Scientist: The target is an SCP-2 sterol transfer family protein from a Gammaproteobacteria bacterium, and the binder is a nanobody.

Target sequence: MLNLFGNDWMSKYKDEWNKDPYLAKKLNEIKFTSTIGYGFPDEPRPRACIVIKNGYVVEAGNYTGQPLNWDLRAKQTHWEEWINREVSSTGLGLAWSTGKLKFIKGDYKEMIKSPAMSSPFIKSFSAMSRIS

Starting design: QVQLVESGGGLVQTGDSLRLSCAASGRTSDIFLLGWFRQAPGKERELVAAIIIIFGSTYYADFAKGRFTISRDNAKNMLYLRMSSLKPEDTAVYYCAATSFRTSPEGSYPSKYWGQGTQVTVSS

This is the structural model for those sequences.
Amino acid sequence: MLNLFGNDWMSKYKDEWNKDPYLAKKLNEIKFTSTIGYGFPDEPRPRACIVIKNGYVVEAGNYTGQPLNWDLRAKQTHWEEWINREVSSTGLGLAWSTGKLKFIKGDYKEMIKSPAMSSPFIKSFSAMSRIS
Amino acid sequence: QVQLVESGGGLVQTGDSLRLSCAASGRTSDIFLLGWFRQAPGKERELVAAIIIIFGSTYYADFAKGRFTISRDNAKNMLYLRMSSLKPEDTAVYYCAATSFRTSPEGSYPSKYWGQGTQVTVSS
């Protein structure tokens, strides 16, 4: 089993993201360009990040100080829960509301108000579930 | 600020039904979630049911599915929890809760507001 957010895990995540038409292609339609960090609570930095250009991940791996637009933190057990179950918009909203999923950086309010961003955001968790 | 006031709690028998009400006032335009939590003696507060306002969707905890119904009267700023088939293990203080957006320069954080709580006691 690959370690969550390890370099090999992140490389496979990039592949799953880029081949998913409900994720990469949808984000391409809005030319989404951003850098997303992933990690755990109570650590000063995320473990890993992806760099997205026009909807597609062009870099994925260990966090090495890249400027972040988004920085997402949750306990490993919560990440595993969402990876093993399909995350709905309701489930995501509850995770944020209860503090299980923290946005250290990133405007969650603006993201969920736009279906063009919120639907692919939910699909990004589905892409994680395909990594094994 | 958001103010929340619960009503409708009380002592009931196993199998009974009860409807809790919650009046919301203040800055209600930025509410993301309205919901019910409960806290039994010696236990942590747990989510019972919620409405995610922007999606119009509902969530129920497993113990509530099939027995509890959450609903909202938007015109009156009221949140309701209809509880049926009540069991002694449903005995708890029930809290109305709201989550609103709070943004800092670095990120997005929930602001949580709570009512005073209303006691529900279910006897055998």
């Amino acid at each position: 089993m690959l370690n969550l957010f390890g370099n090999d895990w992140m490389s496979k995540y990039k592949d799953e993201w880029n081949k998913d038409p409900y994720l990469a292609k949808k984000l391409n339609e809005i030319k989404f360009t951003s850098t997303i960090g992933y990690g755990f609570p109570d650590e000063p930095r995320p473990r890993a990040c992806i760099v997205i250009k026009n909807g597609y991940v062009v870099e994925a791996g260990n966090y090495t100080g890249q400027p972040l637009n988004w920085d997402l933190r949750a306990k490993q057990t919560h990440w595993e829960e969402w990876i093993n179950r399909e995350v709905s918009s309701t489930g995501l909203g509850l995770a944020w509301s209860t503090g299980k999923l923290k946005f250290i950086k990133g405007d969650y309010k603006e993201m969920i108000k736009s279906p063009a961003m919120s639907s692919p955001f939910i699909k990004s968790f589905s892409a994680m579930s395909r990594i094994s | 600020q958001v103010q929340l006031v619960e009503s409708g709690g009380g002592l009931v028998q196993t199998g009974d039904s009860l409807r809790l009400s919650c009046a919301a006032s203040g800055r209600t335009s930025d509410i993301f979630l309205l919901g019910w939590f409960r806290q039994a003696p010696g236990k942590e507060r747990e989510l019972v049911a919620a409405i995610i306002i922007i999606f119009g969707s509902t969530y129920y905890a497993d113990f509530a599915k099939g027995r509890f119904t959450i609903s909202r009267d938007n015109a009156k700023n009221m949140l309701y929890l209809r509880m049926s088939s009540l069991k002694p293990e449903d005995t708890a203080v029930y809290y109305c809760a709201a989550t609103s957006f709070r943004t800092s320069p670095e990120g997005s954080y929930p602001s949580k507001y709570w009512g005073q709580g209303t006691q529900v006691t279910v006897s055998s």

How does the nanobody sit?

Colleague: Its three binding loops, CDR1 to CDR3, cover two helical stretches of the target and the strand and loop between them. Numbering is sequential along each chain. Binder Phe32 and Phe101 share a hydrophobic patch of target Trp96, Tyr108 and Ile112, while binder Asp30 forms a salt bridge with target Lys109. CDR2 lies against target Ser89, Thr90, Leu94, Ile112 and Lys113. All structures and outcomes here are computed, with no binding measurements behind them.

Scientist: What does Leu33Asn do in the binder's CDR1?

Colleague: Predicted binding is much weaker. Leu33 only grazes target Leu94 and Ser97, yet with asparagine the binder has no reliable placement. Such light contact doesn't explain the loss, though leucine may support the binder's own loop. The starting design remains the parent sequence, the best so far and the one we build on.

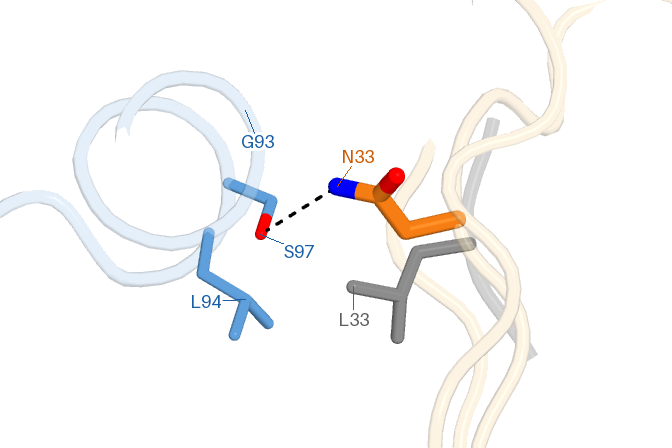
Leu33Asn with target Gly93, Leu94 and Ser97, showing the old side chain in gray, the new one in orange and target residues in blue. The close-ups each come from a single predicted structure, whose polar contacts are dashed; the description keeps to bonds found in a majority of the models.

Scientist: How about Phe32Tyr in CDR1 with Ile52Trp in CDR2?

Colleague: That pair is expected to hurt badly. Phe32 normally meets target Gly93 and the hydrophobic patch, and Ile52 rests on target Thr90 and Leu94. The new design finds no convincing fit. A buried hydroxyl or an oversized indole ring could be responsible, but their effects can't be separated.

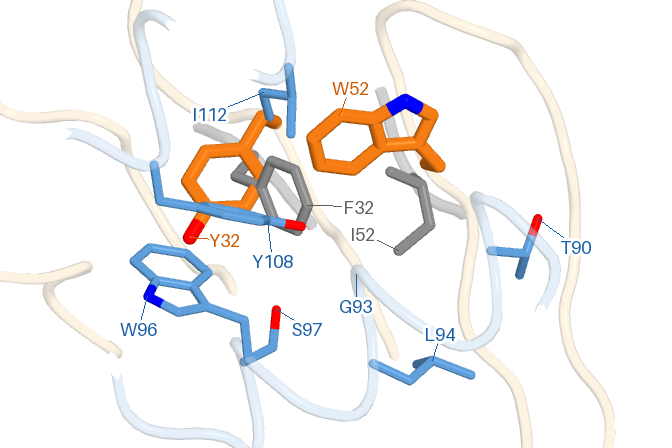
Phe32Tyr and Ile52Trp laid onto the parent's pose, with target Thr90, Leu94, Trp96 and Tyr108.

Scientist: And Ser100Thr with Ser108Thr, both in CDR3?

Colleague: Predicted binding is improved, and both enter the parent sequence. Binder position 100 only brushes target Trp96 either way. Binder Ser108 hydrogen-bonds with target Trp96, Phe103, Gly106 and Tyr108, largely through backbone atoms. Thr108 instead hydrogen-bonds to target Asp107 and leans on Lys109, although binder Asp30 loses its salt bridge. Threonine's hydroxyl and extra methyl may suit this polar edge, but neither replacement is tested alone.

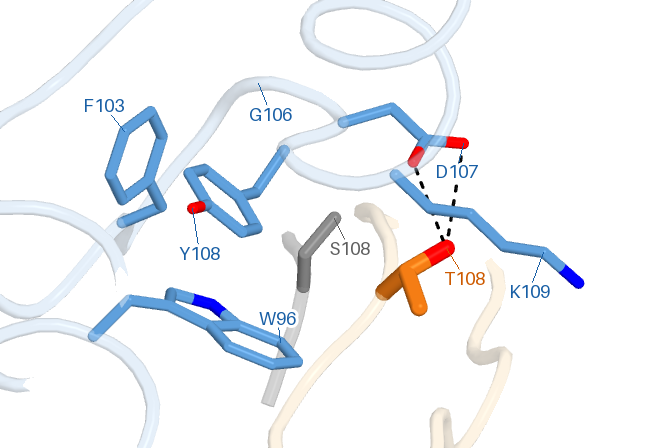
Ser108Thr with target Trp96, Phe103, Asp107 and Lys109.

Scientist: What happens with Pro110Tyr in CDR3?

Colleague: It is predicted to be very harmful. Proline sits against target Trp96 and Ser97, and with tyrosine no dependable complex emerges. The large aromatic ring may not fit where proline's compact one does.

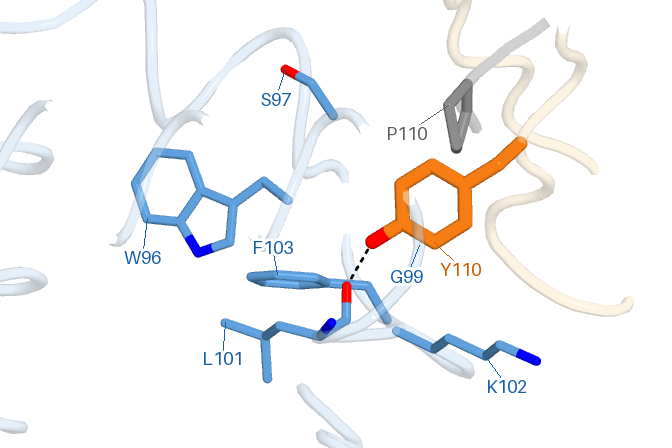
Pro110Tyr with target Trp96, Ser97 and Phe103.

Scientist: And Pro110Met at the same position?

Colleague: Predicted binding is again greatly reduced, and the binder's position becomes uncertain. Methionine is flexible and nonpolar, so hydrophobicity alone seems insufficient beside target Trp96 and Ser97. Both results suggest a need for proline's shape or its restraint on the backbone.

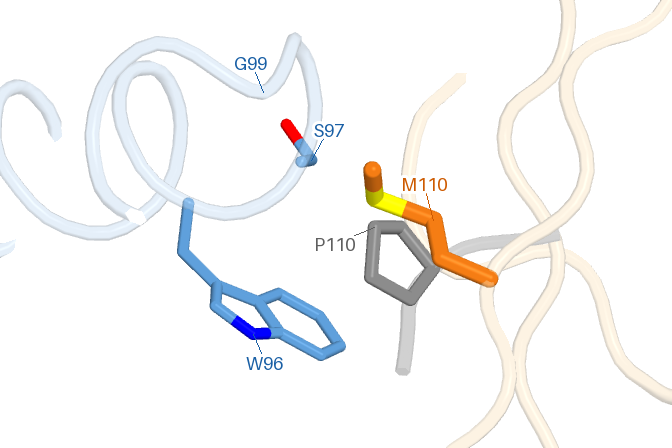
Pro110Met with target Trp96, Ser97 and Gly99.

Scientist: What about Phe55Trp in CDR2 with Phe101Gly in CDR3?

Colleague: Together they are predicted to be strongly deleterious. In the parent sequence, Phe55 contacts target Ser89 and Ile112, while Phe101 spans target Trp96, Lys109 and Ile112. This design cannot be placed with confidence. One replacement adds bulk and the other removes a ring, and either could spoil the fit.

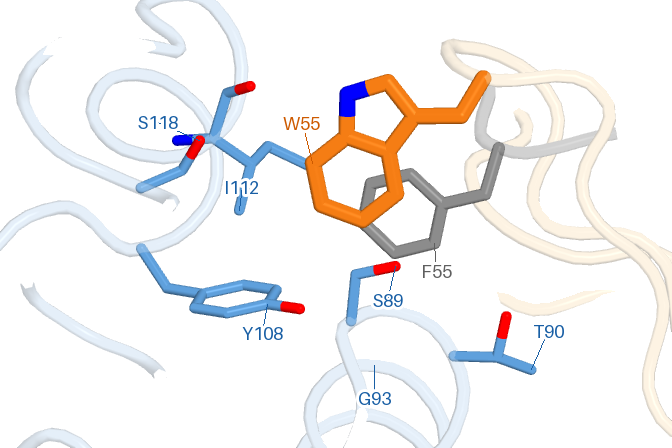
Phe55Trp with target Ser89, Thr90 and Ile112.

Scientist: How does Phe101His fare together with Pro110Tyr?

Colleague: Predicted binding is far weaker. Both original residues press on target Trp96, and changing them leaves no trustworthy arrangement. Pro110Tyr does that by itself, so this design says little about histidine.

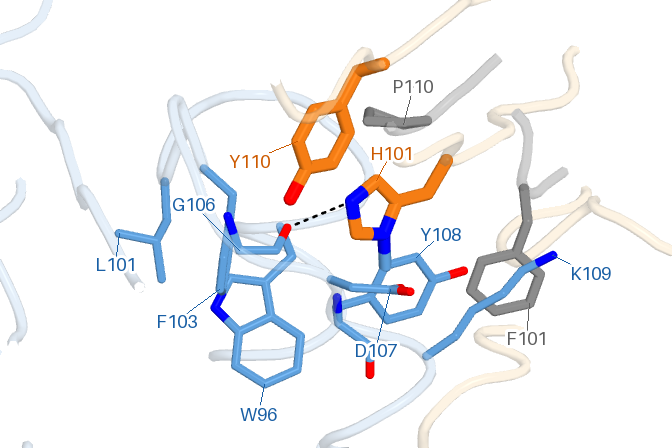
Phe101His and Pro110Tyr with target Trp96, Phe103, Tyr108 and Lys109.

Scientist: What does Thr99Val do in CDR3?

Colleague: It is expected to help, and it joins the parent sequence. Threonine both touches and hydrogen-bonds to target Ser97. Valine, similar in shape but with a methyl replacing the hydroxyl, keeps only the packing, and binder Phe32 loses a contact with that serine. Perhaps the hydrogen bond doesn't repay the cost of stripping water from the hydroxyl.

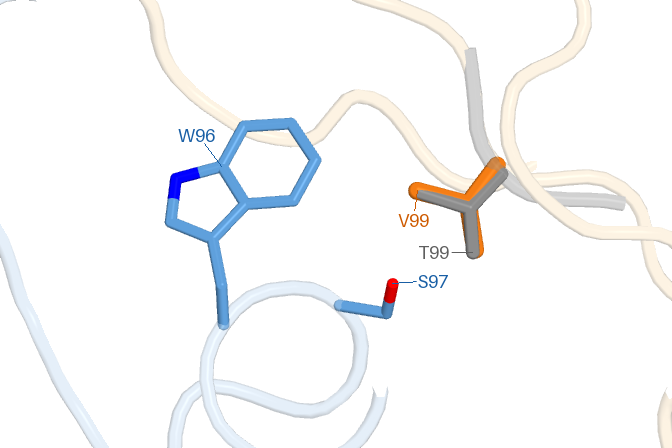
Thr99Val with target Trp96 and Ser97.

Scientist: And Phe101Arg with Thr108Ile in that loop?

Colleague: Predicted binding is sharply reduced. Arg101 keeps contact with target Trp96 and Lys109 and gains a salt bridge to Asp107, but it loses target Ile112 and brings positive charge close to Lys109. Binder Ile108 touches target Asp107 without threonine's hydrogen bond or its contact with Lys109. The new salt bridge apparently cannot cover these combined costs.

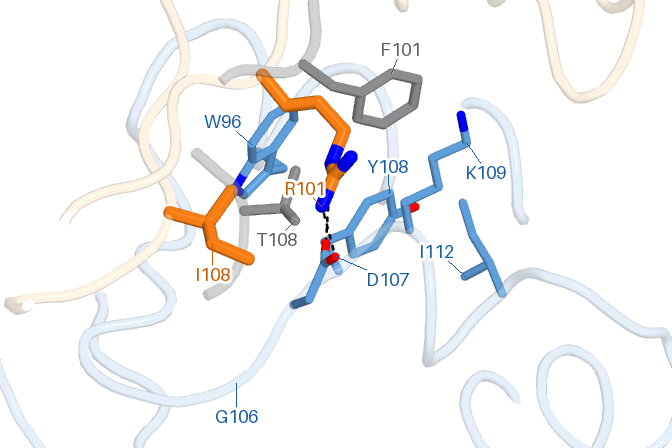
Phe101Arg and Thr108Ile with target Trp96, Asp107, Lys109 and Ile112.

Scientist: What about Thr103Arg, also in CDR3?

Colleague: It is predicted to be about neutral. Neither side chain makes a lasting contact with the target, which probably explains the tolerance. Binder Glu106 gains a backbone hydrogen bond with target Gly106, to no evident benefit, and the parent sequence keeps threonine.

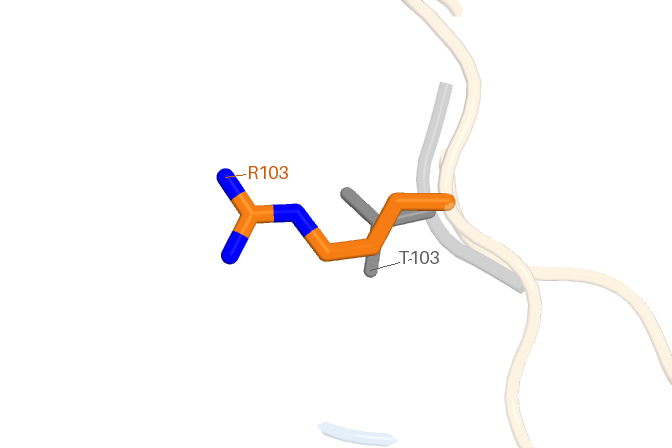
Thr103Arg, with no target residue close enough to be drawn.

Scientist: How do Phe32Trp in CDR1 and Glu106Gln in CDR3 fare?

Colleague: They are expected to hurt a great deal, with no well-defined complex remaining. Phe32 fits against target Gly93, Trp96, Tyr108 and Ile112, whereas Glu106 only skims target Ile104 and Lys105. Crowding by tryptophan is plausible, though glutamine may contribute.

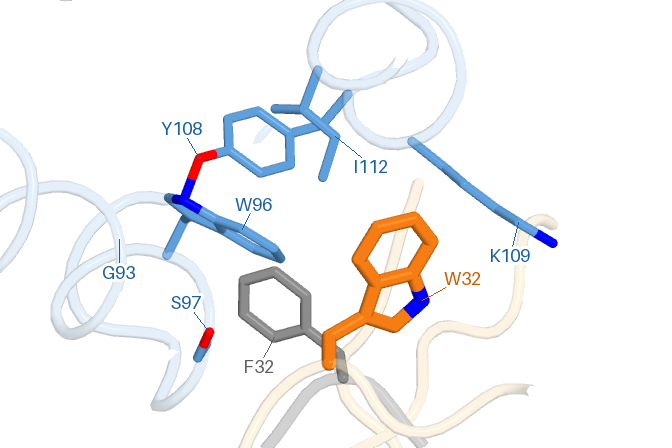
Phe32Trp with target Gly93, Trp96, Tyr108 and Ile112.

Scientist: And Phe101Gly with Glu106Arg?

Colleague: This design is predicted to be highly deleterious. Gly101 hardly reaches target Trp96 and Lys109 and loses Ile112, while Arg106 stays at the margin, near target Phe103, Ile104 and Lys105. Binder Ile54 gains contact with target Lys113, and binder Gly107 a backbone hydrogen bond with target Ile104, but these don't compensate. The missing ring is the likelier cause, although the charge reversal is not ruled out.

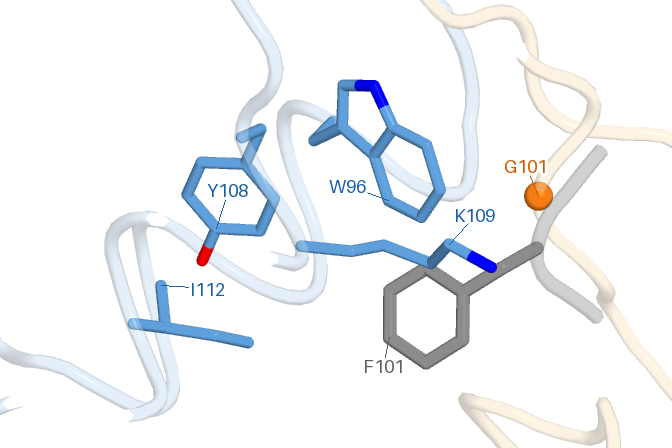
Phe101Gly with target Trp96, Tyr108, Lys109 and Ile112.

Scientist: What does Phe101His do alone?

Colleague: Predicted binding is much weaker. Histidine still meets target Trp96 and Lys109, but not Ile112. Binder Thr108 also trades its contacts with target Asp107 and Lys109 for hydrogen bonds to the backbone of target Phe103 and Gly106. This isolates position 101, and suggests that a smaller, more polar ring covers the hydrophobic patch poorly.

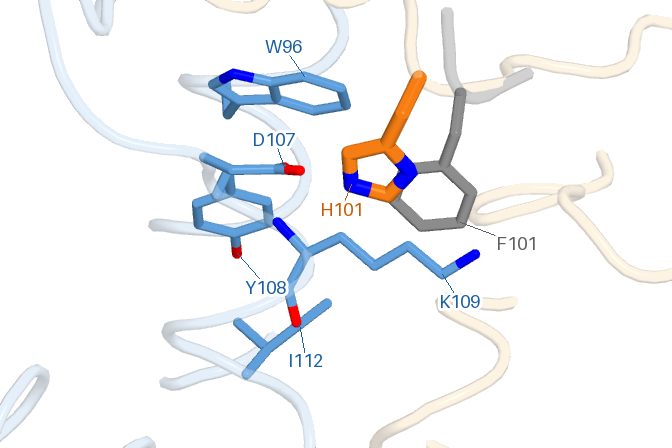
Phe101His with target Trp96, Asp107, Lys109 and Ile112.

Scientist: And the binder's Thr108Tyr?

Colleague: It is predicted to be very harmful. The new tyrosine lies along target Lys105, Gly106 and Asp107, and its backbone hydrogen-bonds to target Trp96 and Phe103. Packing elsewhere shows both gains and a loss. Like isoleucine, however, it gives up the hydrogen bond to target Asp107 and the contact with Lys109, which may matter more than a broad contact surface.

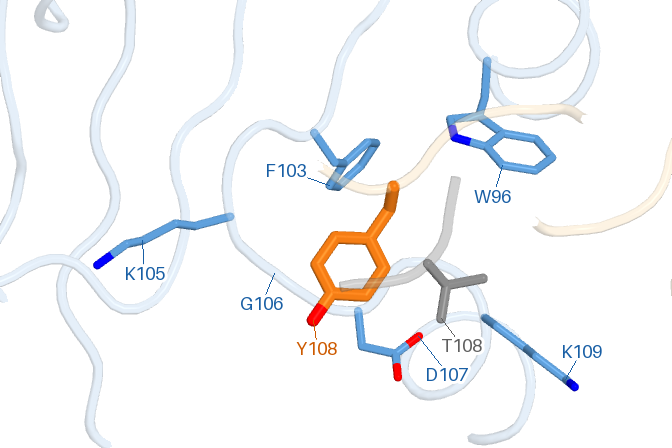
Thr108Tyr with target Trp96, Lys105, Gly106 and Asp107.

Scientist: What about Thr58Asn in CDR2 with Lys112Arg in CDR3?

Colleague: Predicted binding is stronger, so the parent sequence takes both. Binder position 58 goes from grazing target Thr90 to no persistent contact. Arg112 retains lysine's contact with target Thr98 and adds a hydrogen bond to the backbone of target Ser97, a role that suits its guanidinium group. Elsewhere, binder Phe101 gains contact with target Tyr108, and the backbones of binder Glu106 and Thr108 bond to target Gly106 and Trp96 respectively, while binder Ser57 loses packing against target Thr90. Arginine looks the likelier contributor, but the credit belongs to the pair.

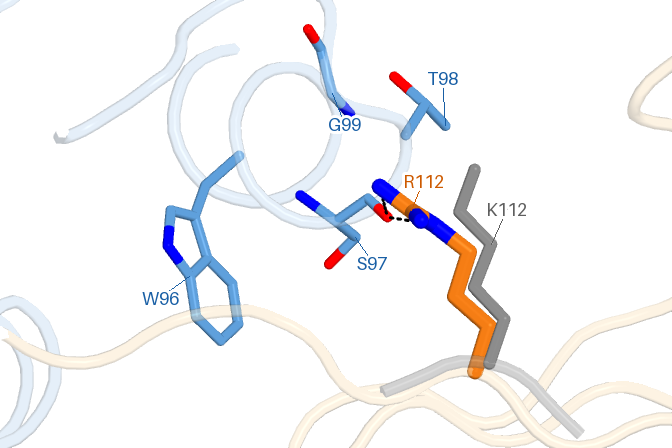
Lys112Arg with target Trp96, Ser97 and Thr98.

Scientist: How does Phe101Leu fare with Gly107Met in CDR3?

Colleague: Predicted binding is severely reduced. Phe101 covers target Trp96, Tyr108, Lys109 and Ile112, while Gly107 lightly meets target Gly106 and Asp107. With both replaced, there is no reliable binding arrangement. Leucine lacks the flat ring, and methionine may restrict a turn that glycine allows, so either could be at fault.

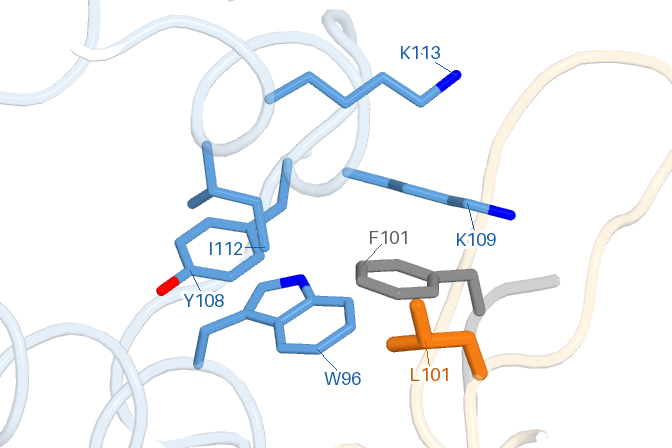
Phe101Leu with target Trp96, Tyr108, Lys109 and Ile112.

Scientist: What happens with Val99Trp?

Colleague: It is expected to hurt considerably. Tryptophan keeps contact with target Ser97 and hydrogen-bonds to its backbone, but the binder shifts. Binder Leu33 and Ala50 now meet target Leu94, and binder Phe55 reaches target Ser118. Meanwhile binder Phe32 loses target Gly93 and Ile112, and Asp30's salt bridge to target Lys109, present again in the parent sequence, breaks. The bulk seems to lever CDR1 out of position.

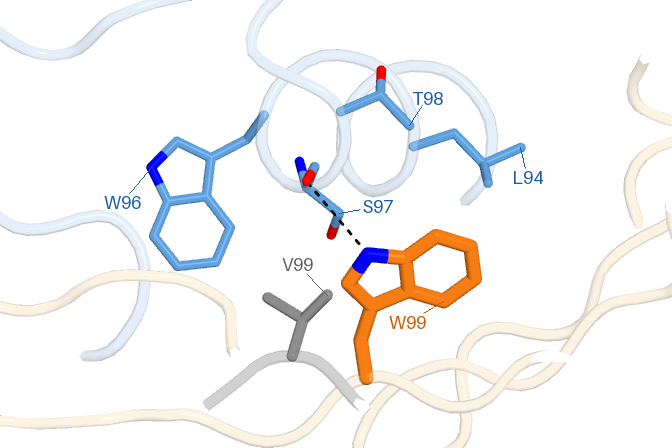
Val99Trp with target Leu94, Trp96, Ser97 and Thr98.

Scientist: Which design is best overall?

Colleague: The one carrying Thr58Asn, Thr99Val, Ser100Thr, Ser108Thr and Lys112Arg. Its predicted binding is far stronger than the starting design's, and its interface is modelled with confidence.

Final design: QVQLVESGGGLVQTGDSLRLSCAASGRTSDIFLLGWFRQAPGKERELVAAIIIIFGSNYYADFAKGRFTISRDNAKNMLYLRMSSLKPEDTAVYYCAAVTFRTSPEGTYPSRYWGQGTQVTVSS

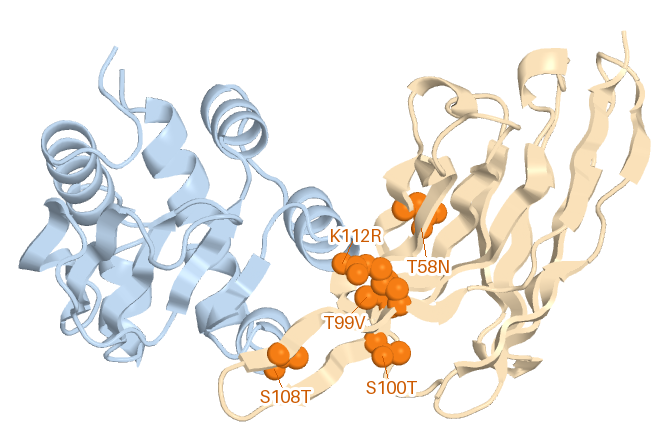
The whole final complex, with the target in pale blue, the binder in pale orange and side chains that differ from the start as orange spheres.

Scientist: So what does this target want from a binder?

Colleague: The predictions favor phenylalanines at binder positions 32 and 101, covering target Trp96, Tyr108 and Ile112. The evidence is firmer for 101, since 32 changes only in pairs. Binder Ile52, Ile54, Phe55 and Tyr59 extend the hydrophobic contact along the helices, and Asp30 pairs with target Lys109. Beside target Ser97, compact nonpolar residues are favored, namely binder Val99 and Pro110.

Around that core, the favored design has a small hydroxyl-bearing Thr108 facing target Asp107 and a long hydrogen-bond donor, Arg112, reaching the backbone of target Ser97, though each arrives with a second replacement.

The predictions argue against bulky residues at binder positions 99, 108 and 110, against smaller or more polar ones at 101, and against replacing Leu33 with asparagine, despite its slight contact. A new hydrogen bond or salt bridge is not expected to help when it comes at the cost of the fit over the hydrophobic patch.